# Antibody Fv variants against a thioesterase domain-containing protein

The target is a thioesterase domain-containing protein: MPISKTKIPNKMLSQDHFSSWLGIEIISVEIGRVKVGMTIRKEMLNSMGKAHGGISYSLADTAFGFSANTHGKYAVSIETSINHIEALEEGDYITAEAVTDVSKKKVGFNIVEVKRGDQLVALFKGVVYRTSKDWE

The starting Fv, with VH and VL each numbered sequentially, is: VH: QVQLVQSGAEVKKPGASVKVSCKASGYTDNLYYMNWMRQAPGQGLEWMGWILPYTGRTTYADKFQGRVTFTLDTSISTAYMELSRLRSDDTAVYYCARDDRKAGALGYWGQGTLVTVSS VL: DVVMTQSPLSLPVTLGQPASISCRSSQSLQLNKGRNYLHWYLQKPGQSPQLLIYLASNRLSGVPDRFSGSGSGTDFTLKISRVEAEDVGVYYCMQGGEPPSTFGQGTKLEIK

The predicted pose of the binder on its target:
């Protein structure tokens, strides 16, 4: 039976043990636009007492995957990059909002803004390949 | 040291469009938003939206959605704000401003561009 | 949208005396570690706004130490310990915690 496209991210999160361990929560979902959030915990800090770069990457990557899959086809990541702009501290609440651009081919481009409040703290870019498999 | 220099004052009729430029000297990083504000005579400041130079992605305040367009020419370090279908209540000084690496606080402001819309 | 409310809107002050400006937000601007996304600007007559205080209490380099910011959550205050002639202008608070960024109505400080 077809799943509602806006329900796909909740299904993905329910099966994503890594994102659940990070404490990632879904804030909002629209087709091609997903916002998620998390809080920086002490075990996520690097040797300088700031959040590990992998944490903001992981939040952004989750938003990216969720957004890309809201179009109803299984989508897989093929390339990602991130610019780290501001250091993050324990207890910071950060959000990632992914927006999918429409591709003329099976390749989708997504930009994810990672923020603390209004402040941009990282910028993520991702490319997905859309498979022919439908979400159910 | 960043300086923002805006284009000169303009007089427009209702229904026209205006395009204000904001040239940055000492431009260092495309990962900080360029903001646009306006200030009607005798009134306070109103945020119109922003553009992220690195991606060109824009966010417009709801009031201006559909009438305003922000663009960039990164080769000359210049941002543009175009406001269409001008009305007399669009008469204002228009400002560009940038983050000062202080959590979104606007540390660098252009000198302002007066746009007068009169019939 | 977050509504920012300043008081007073008009503030006549005698030179050398203290001044205090209040800013209240319609929702909390406080984030982690007491970080409050509230900024203060001064617009001197005929000039663009200039940043004074960021994150409620951090004075921008070059701003005289007679300026101080305080407050948290929904209630914020800008204080000037001794008003000087150069302090004349309109003071604005701005929230940056949630788009759209919004400003208070402004407080016009004048020397009486």
């Amino acid at each position: 039976m077809p799943i509602s496209k806006t329900k796909i991210p909740n299904k993905m999160l329910s099966q994503d043990h890594f994102s659940s361990w990070l404490g990632i929560e879904i804030i909002s979902v629209e087709i091609g636009r997903v916002k998620v959030g998390m809080t920086i915990r002490k075990e996520m800090l690097n040797s300088m007492g700031k959040a590990h770069g992998g944490i903001s990457y992981s939040l952004a990557d989750t938003a990216f995957g969720f957004s890309a899959n809201t179009h109803g086809k299984y989508a897989v990541s093929i390339e990602t990059s991130i610019n780290h702009i501001e250091a993050l501290e324990e207890g910071d609440y950060i959000t990632a909002e992914a927006v999918t651009d429409v591709s003329k081919k099976k390749v989708g481009f997504n930009i994810v803004e990672v923020k603390r409040g209004d402040q941009l703290v990282a910028l993520f870019k991702g490319v997905v390949y859309r498979t022919s498999k439908d979400w159910e | 040291q960043v300086q923002l220099v805006q284009s000169g004052a303009e007089v427009k009729k209702p229904g026209a469009s205006v395009k204000v430029s904001c040239k940055a000297s000492g431009y260092t990083d495309n990962l900080y938003y360029m903001n646009w504000m306006r200030q009607a005579p005798g009134q306070g400041l109103e945020w119109m939206g922003w553009i992220l130079p690195y991606t060109g992605r824009t966010t417009y305040a709801d009031k201006f959605q559909g009438r305003v367009t922000f663009t960039l020419d990164t080769s000359i370090s210049t941002a543009y704000m175009e406001l269409s279908r001008l009305r007399s209540d669009d008469t204002a000084v228009y400002y560009c401003a940038r983050d000062d690496r202080k959590a979104g606080a606007l540390g660098y402001w252009g000198q302002g561009t007066l746009v007068t819309v009169s019939s | 949208d977050v509504v920012m409310t300043q008081s007073p809107l008009s503030l006549p002050v005698t030179l050398g005396q203290p001044a205090s400006i209040s800013c209240r937000s319609s929702q909390s601007l406080q984030l982690n570690k007491g970080r409050n996304y509230l900024h203060w600007y001064l617009q001197k007559p005929g000039q663009s706004p200039q940043l004074l205080i960021y994150l409620a209490s951090n004075r921008l380099s070059g701003v005289p130490d007679r300026f101080s910011g305080s407050g948290s959550g929904t209630d914020f205050t800008l204080k000037i310990s001794r008003v000087e002639a150069e302090d004349v202008g309109v003071y604005y608070c701005m929230q940056g915690g949630e788009p759209p960024s919004t400003f208070g109505q402004g407080t016009k400080l004048e020397i009486k």

All structures and outcomes here come from computational predictions of the interface, not from measurements.

## The VH and VL CDRs

The first mutant is VH L52I, in CDR-H2, where the leucine rests against target L120. With L52I, the binder is predicted to grip the target far worse. No reliable pose emerges, but moving the branch closer to the backbone may spoil the fit against L120.

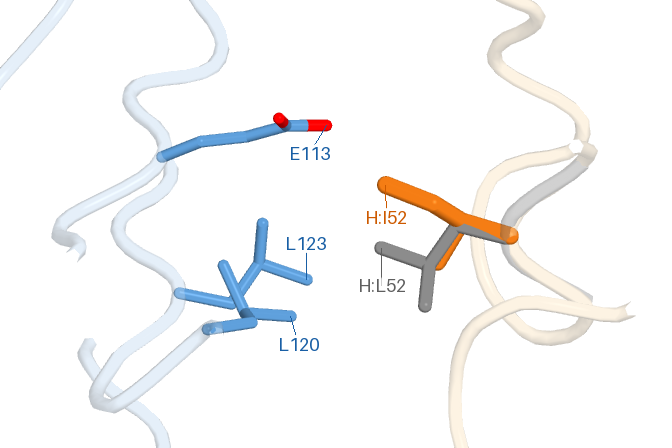
VH L52I is overlaid on the parent pose, with the old side chain gray, the new one orange and target E113, L120 and L123 blue. Dashes in these pictures mark polar contacts in a single prediction; the text counts only contacts that most of the models share.

VH Y32G and VH W50G come together: the tyrosine hydrogen-bonds to target E86, and the tryptophan lies against target D118. This form of the binder is predicted to grip less tightly. Its placement is uncertain. Losing two aromatic rings probably costs contact surface, though neither mutation can be blamed alone.

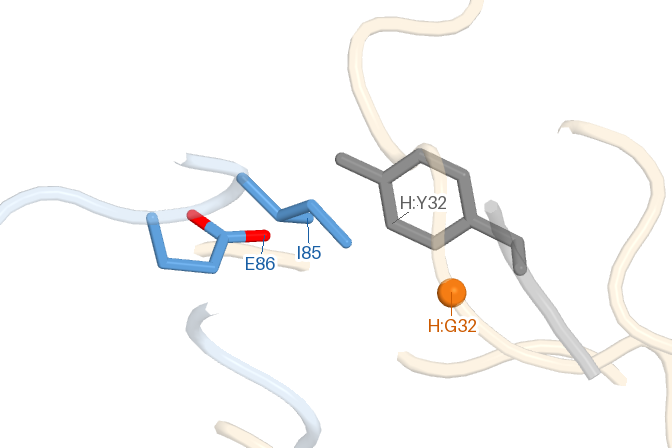
VH Y32G is shown beside target I85 and E86.

VL R35Y changes a CDR-L1 arginine that forms salt bridges with target E89 and D92 while pressing against the like-charged target R116. Carrying R35Y, the binder is expected to bind less readily. There is no dependable pose, but the salt bridges may be worth more than any relief from repulsion.

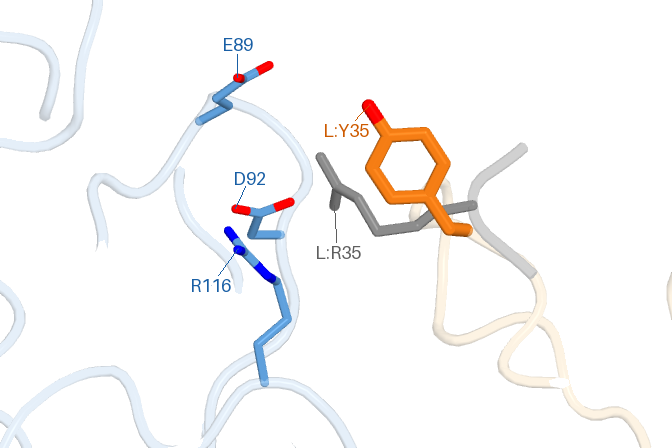
VL R35Y is shown with target E89, D92 and R116.

VH L52M returns to the leucine that touches target L120. With methionine here, the modelled grip is far worse, and the complex is unresolved. Since isoleucine and methionine are both hydrophobic, the position seems to need leucine's particular shape.

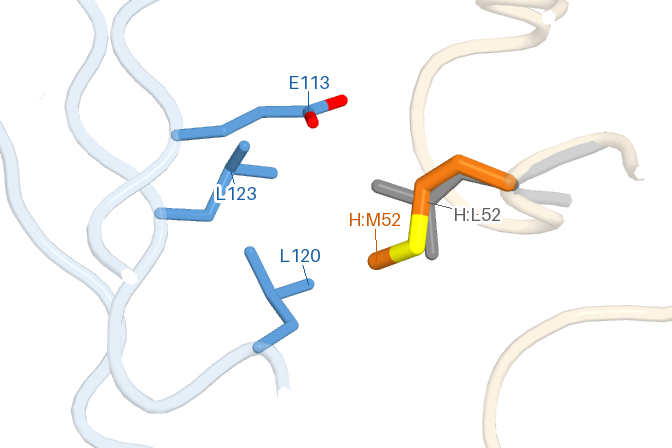
VH L52M is laid onto the parent pose near target E113, L120 and L123.

VH Y33F removes the hydroxyl from a CDR-H1 tyrosine that hydrogen-bonds to target E113 and leans on target K115 and L120. The Y33F form is predicted to grip far less tightly. It cannot be placed with confidence, but because the ring remains, the missing bond to E113 is the likely cause.

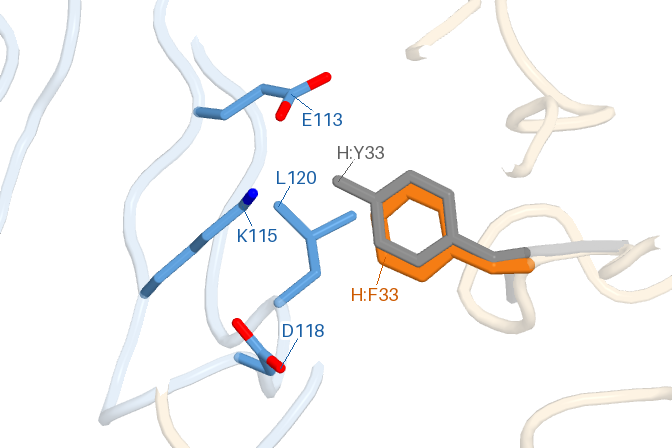
VH Y33F is overlaid on the parent pose with target E113, K115, D118 and L120.

VL Y37D replaces a CDR-L1 tyrosine that lies along target R116 and hydrogen-bonds to it. The binder is now expected to bind far less readily, and no clear pose results. Aspartate complements arginine's charge, but it is probably too short to reproduce the tyrosine's contact.

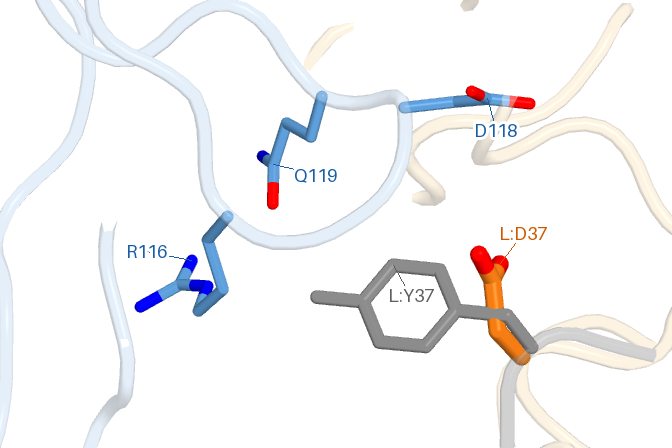
VL Y37D is laid onto the parent pose beside target R116, D118 and Q119.

VL G96D adds a side chain in CDR-L3, where the glycine's backbone hydrogen-bonds to the backbone of target D118. With G96D, the predicted grip is far worse. The geometry is uncertain, but a side chain may crowd this close approach, and here it also brings one acid near another.

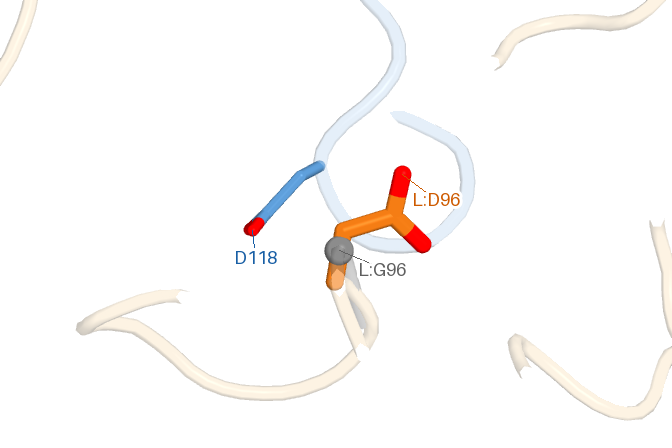
VL G96D is shown next to target D118.

VH R57V shortens a CDR-H2 arginine that lies across target V99 and I111. The R57V form is computed to grip less tightly. No trustworthy pose is available, though valine plausibly lacks the reach that lets arginine's long stem cover these hydrophobic strand residues.

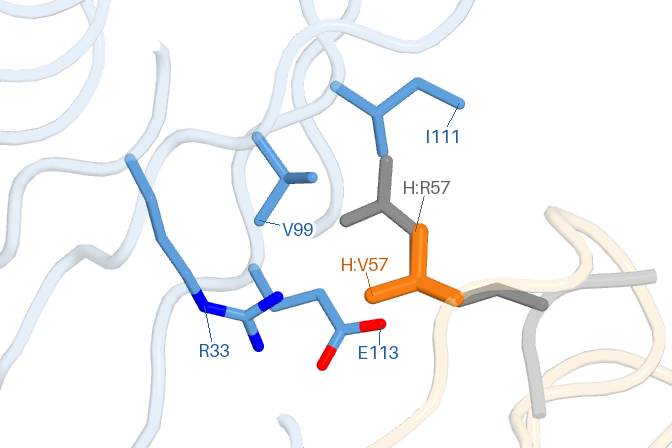
VH R57V is shown with target R33, V99, I111 and E113.

VL S101T alters a CDR-L3 serine that only grazes target D118. Carrying S101T, the binder is predicted to bind more readily, and this mutant becomes the parent sequence. The threonine hydrogen-bonds to D118, perhaps because its extra methyl group holds the hydroxyl in a suitable orientation.

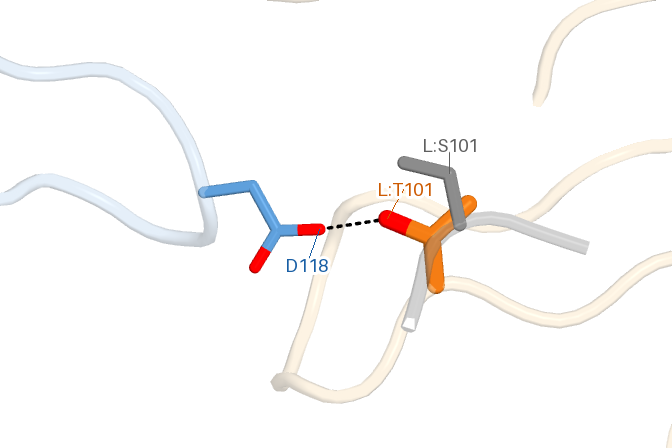
VL S101T is shown beside target D118.

## The target's strands and the D118 loop

VH Y54E puts an acid in place of the CDR-H2 ring that sits on target L123. With Y54E, the modelled grip is far worse than that of the parent sequence. The pose is unreliable, but a carboxylate would presumably be a poor partner for a leucine surface.

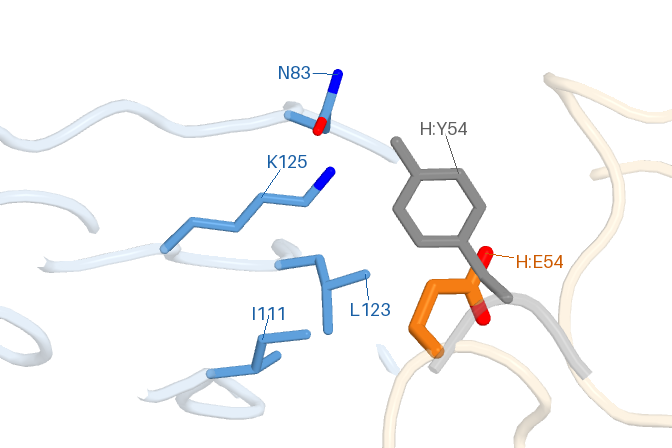
VH Y54E is shown with target N83, I111, L123 and K125.

VH R57G is paired with VL Y37R. In the parent sequence, the arginine touches target V99 and forms a salt bridge with target E113, while the tyrosine hydrogen-bonds to target R116 and Q119. This form is predicted to grip far less tightly and has no settled pose. Lost contacts on both chains and a new positive charge near R116 could all contribute.

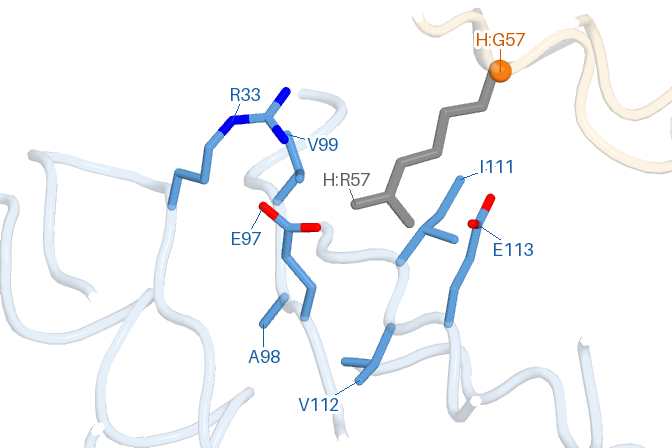
VH R57G is overlaid on the parent pose near target V99, I111 and E113.

VH Y33D replaces the tyrosine that, in this parent sequence, hydrogen-bonds to both target E113 and K115. The binder is now expected to bind far less readily. Its contacts cannot be read reliably, but aspartate, like phenylalanine, lacks the hydroxyl that reaches E113, and it may also repel that glutamate.

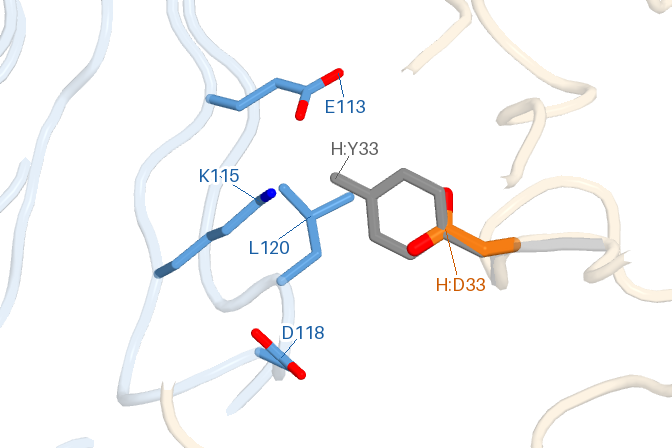
VH Y33D is laid onto the parent pose with target E113, K115, D118 and L120.

VH D99I changes a CDR-H3 aspartate that has no consistent contact with the target. With D99I, the binder is predicted to grip better, and the mutation joins VL S101T in the parent sequence. The isoleucine settles against target D118 and Q119, so the gain may reflect added packing and one less negative charge near D118.

Other contacts shift too. VH L31 meets target L120, and VH R101 forms a salt bridge with target E86 as VH Y32 loses its hydrogen bond there. VL N32 lets go of target E90 and G91.

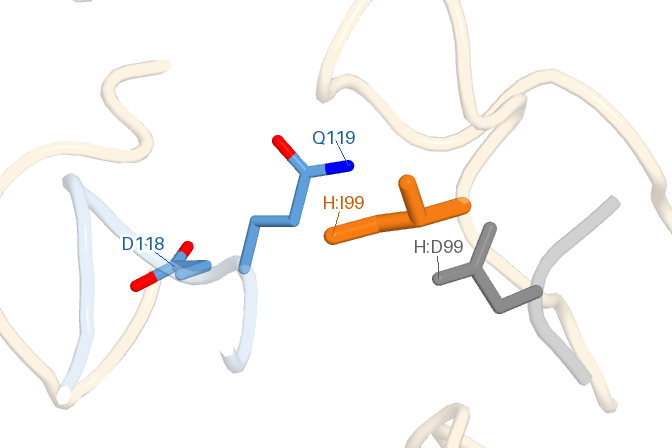
VH D99I is shown beside target D118 and Q119.

VH Y33R comes with VL G96A. The tyrosine bonds to target E113 and rests on target K115, and the glycine pairs with the backbone of target D118. This form is computed to grip far less tightly, with no convincing pose. Arginine could repel K115 and alanine could crowd the backbone pairing, but their effects cannot be separated.

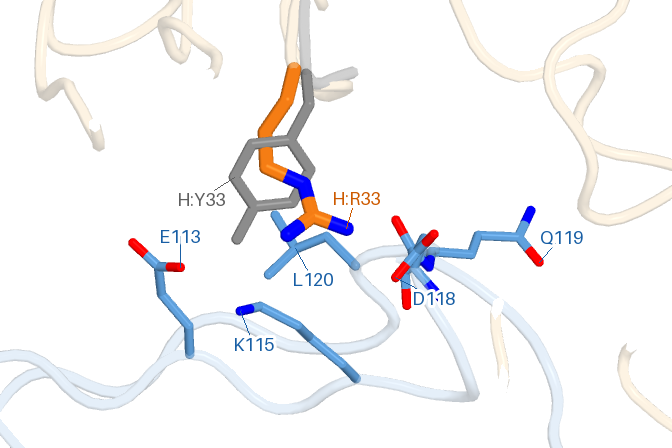
VH Y33R is overlaid on the parent pose near target E113, K115 and L120.

VH T55Q lengthens a CDR-H2 threonine that nestles against target L123. Carrying T55Q, the binder is predicted to bind far less readily. The arrangement is uncertain, but a longer polar side chain may not fit where compact threonine does.

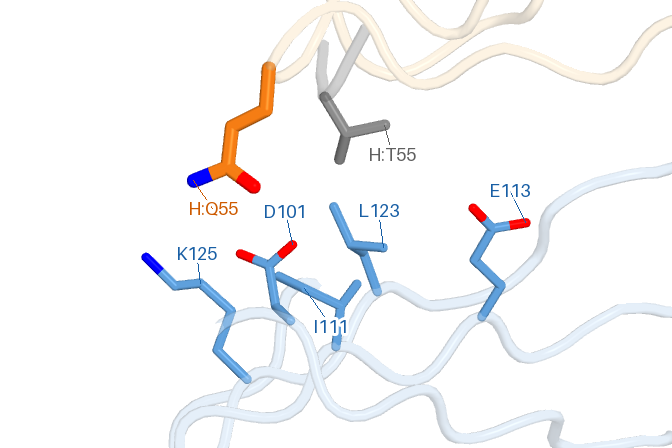
VH T55Q is shown with target D101, I111, E113, L123 and K125.

## The VL loops near target Y93 and G117

VL N32G removes a CDR-L1 side chain that, in the current parent sequence, touches and hydrogen-bonds to target T39. With N32G, the predicted grip is better, and the mutation is carried forward. Glycine only brushes target T39, G91 and Y93, so the contacts do not explain the gain. The loop may simply adopt a more comfortable conformation.

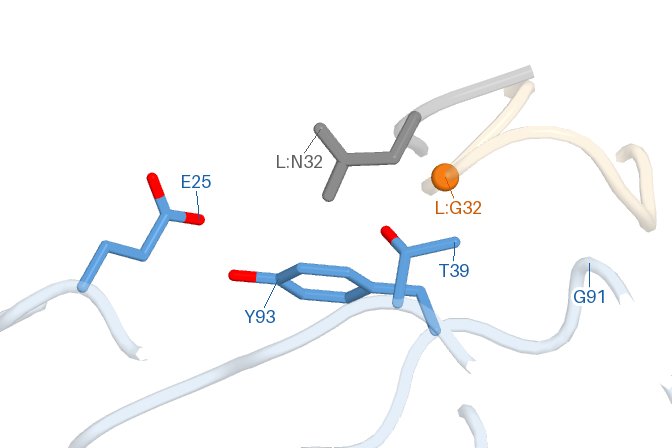
VL N32G is shown with target E25, T39, G91 and Y93.

VL L31Q is combined with VL G97L. The leucine in CDR-L1 lies against target Y93, and the glycine in CDR-L3 just skims target G117. This form is predicted to grip more tightly, and both mutations are kept. VL Q31 stays against Y93, while VL L97 makes a backbone hydrogen bond to the backbone of target D118.

Elsewhere, VH Y32 meets target I85 and regains its bond to target E86, and VH Y33 bonds to target K115 again. VH I99 loses its packing on D118, and VL T101 loses its hydrogen bond there. The extended backbone pairing is a plausible source of the gain, although neither mutation is tested alone.

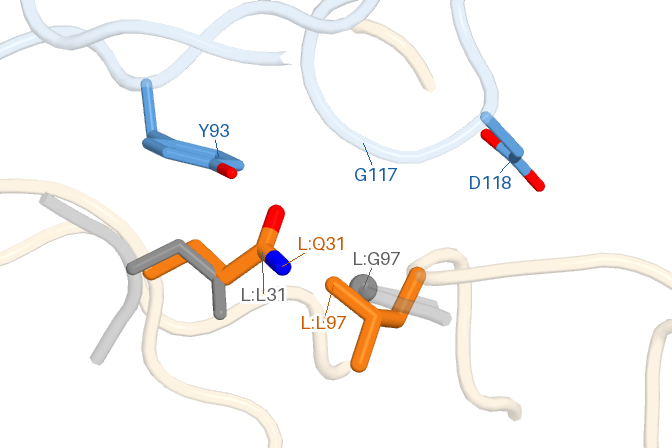
VL L31Q and VL G97L are shown with target Y93, G117 and D118.

## The whole interface

The best design of the series carries VH D99I with VL L31Q, N32G, G97L and S101T. It is predicted to bind far better than the starting Fv, and its interface is modelled with confidence.

Its sequence is: VH: QVQLVQSGAEVKKPGASVKVSCKASGYTDNLYYMNWMRQAPGQGLEWMGWILPYTGRTTYADKFQGRVTFTLDTSISTAYMELSRLRSDDTAVYYCARIDRKAGALGYWGQGTLVTVSS VL: DVVMTQSPLSLPVTLGQPASISCRSSQSLQQGKGRNYLHWYLQKPGQSPQLLIYLASNRLSGVPDRFSGSGSGTDFTLKISRVEAEDVGVYYCMQGLEPPTTFGQGTKLEIK

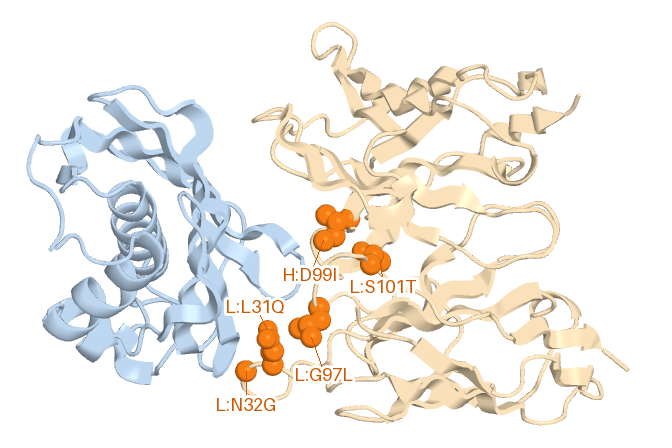
The final complex is shown with the target pale blue, the binder pale orange and the side chains that differ from the start as orange spheres.

Over the target's strands, the predictions favor closely fitted VH side chains. They want tyrosine at VH 33, with its hydroxyl reaching target E113 and K115, and leucine at VH 52 against target L120. Aromatic VH Y54 and compact VH T55 cover target L123, while the long, basic VH R57 spans target I111 and E113. At the neighboring target loop, VH Y32 and VH R101 hold I85 and E86.

Around target D118 and Q119, they favor backbone pairing from VL G96 and VL L97, packing from VH W50, isoleucine over aspartate at VH 99, and threonine over serine at VL 101. In CDR-L1, they prefer VL Y37 against target R116, VL R35 paired with target D92, and glycine over asparagine at VL 32.

The predictions argue against acids at VH 33, VH 54, VL 37 and VL 96, against shortening VH R57 or lengthening VH T55, and against stripping the rings from VH Y32 and VH W50 together. Even conservative changes deserve caution at VH 33 and VH 52, where losing a hydroxyl or moving a branch carries a large predicted cost.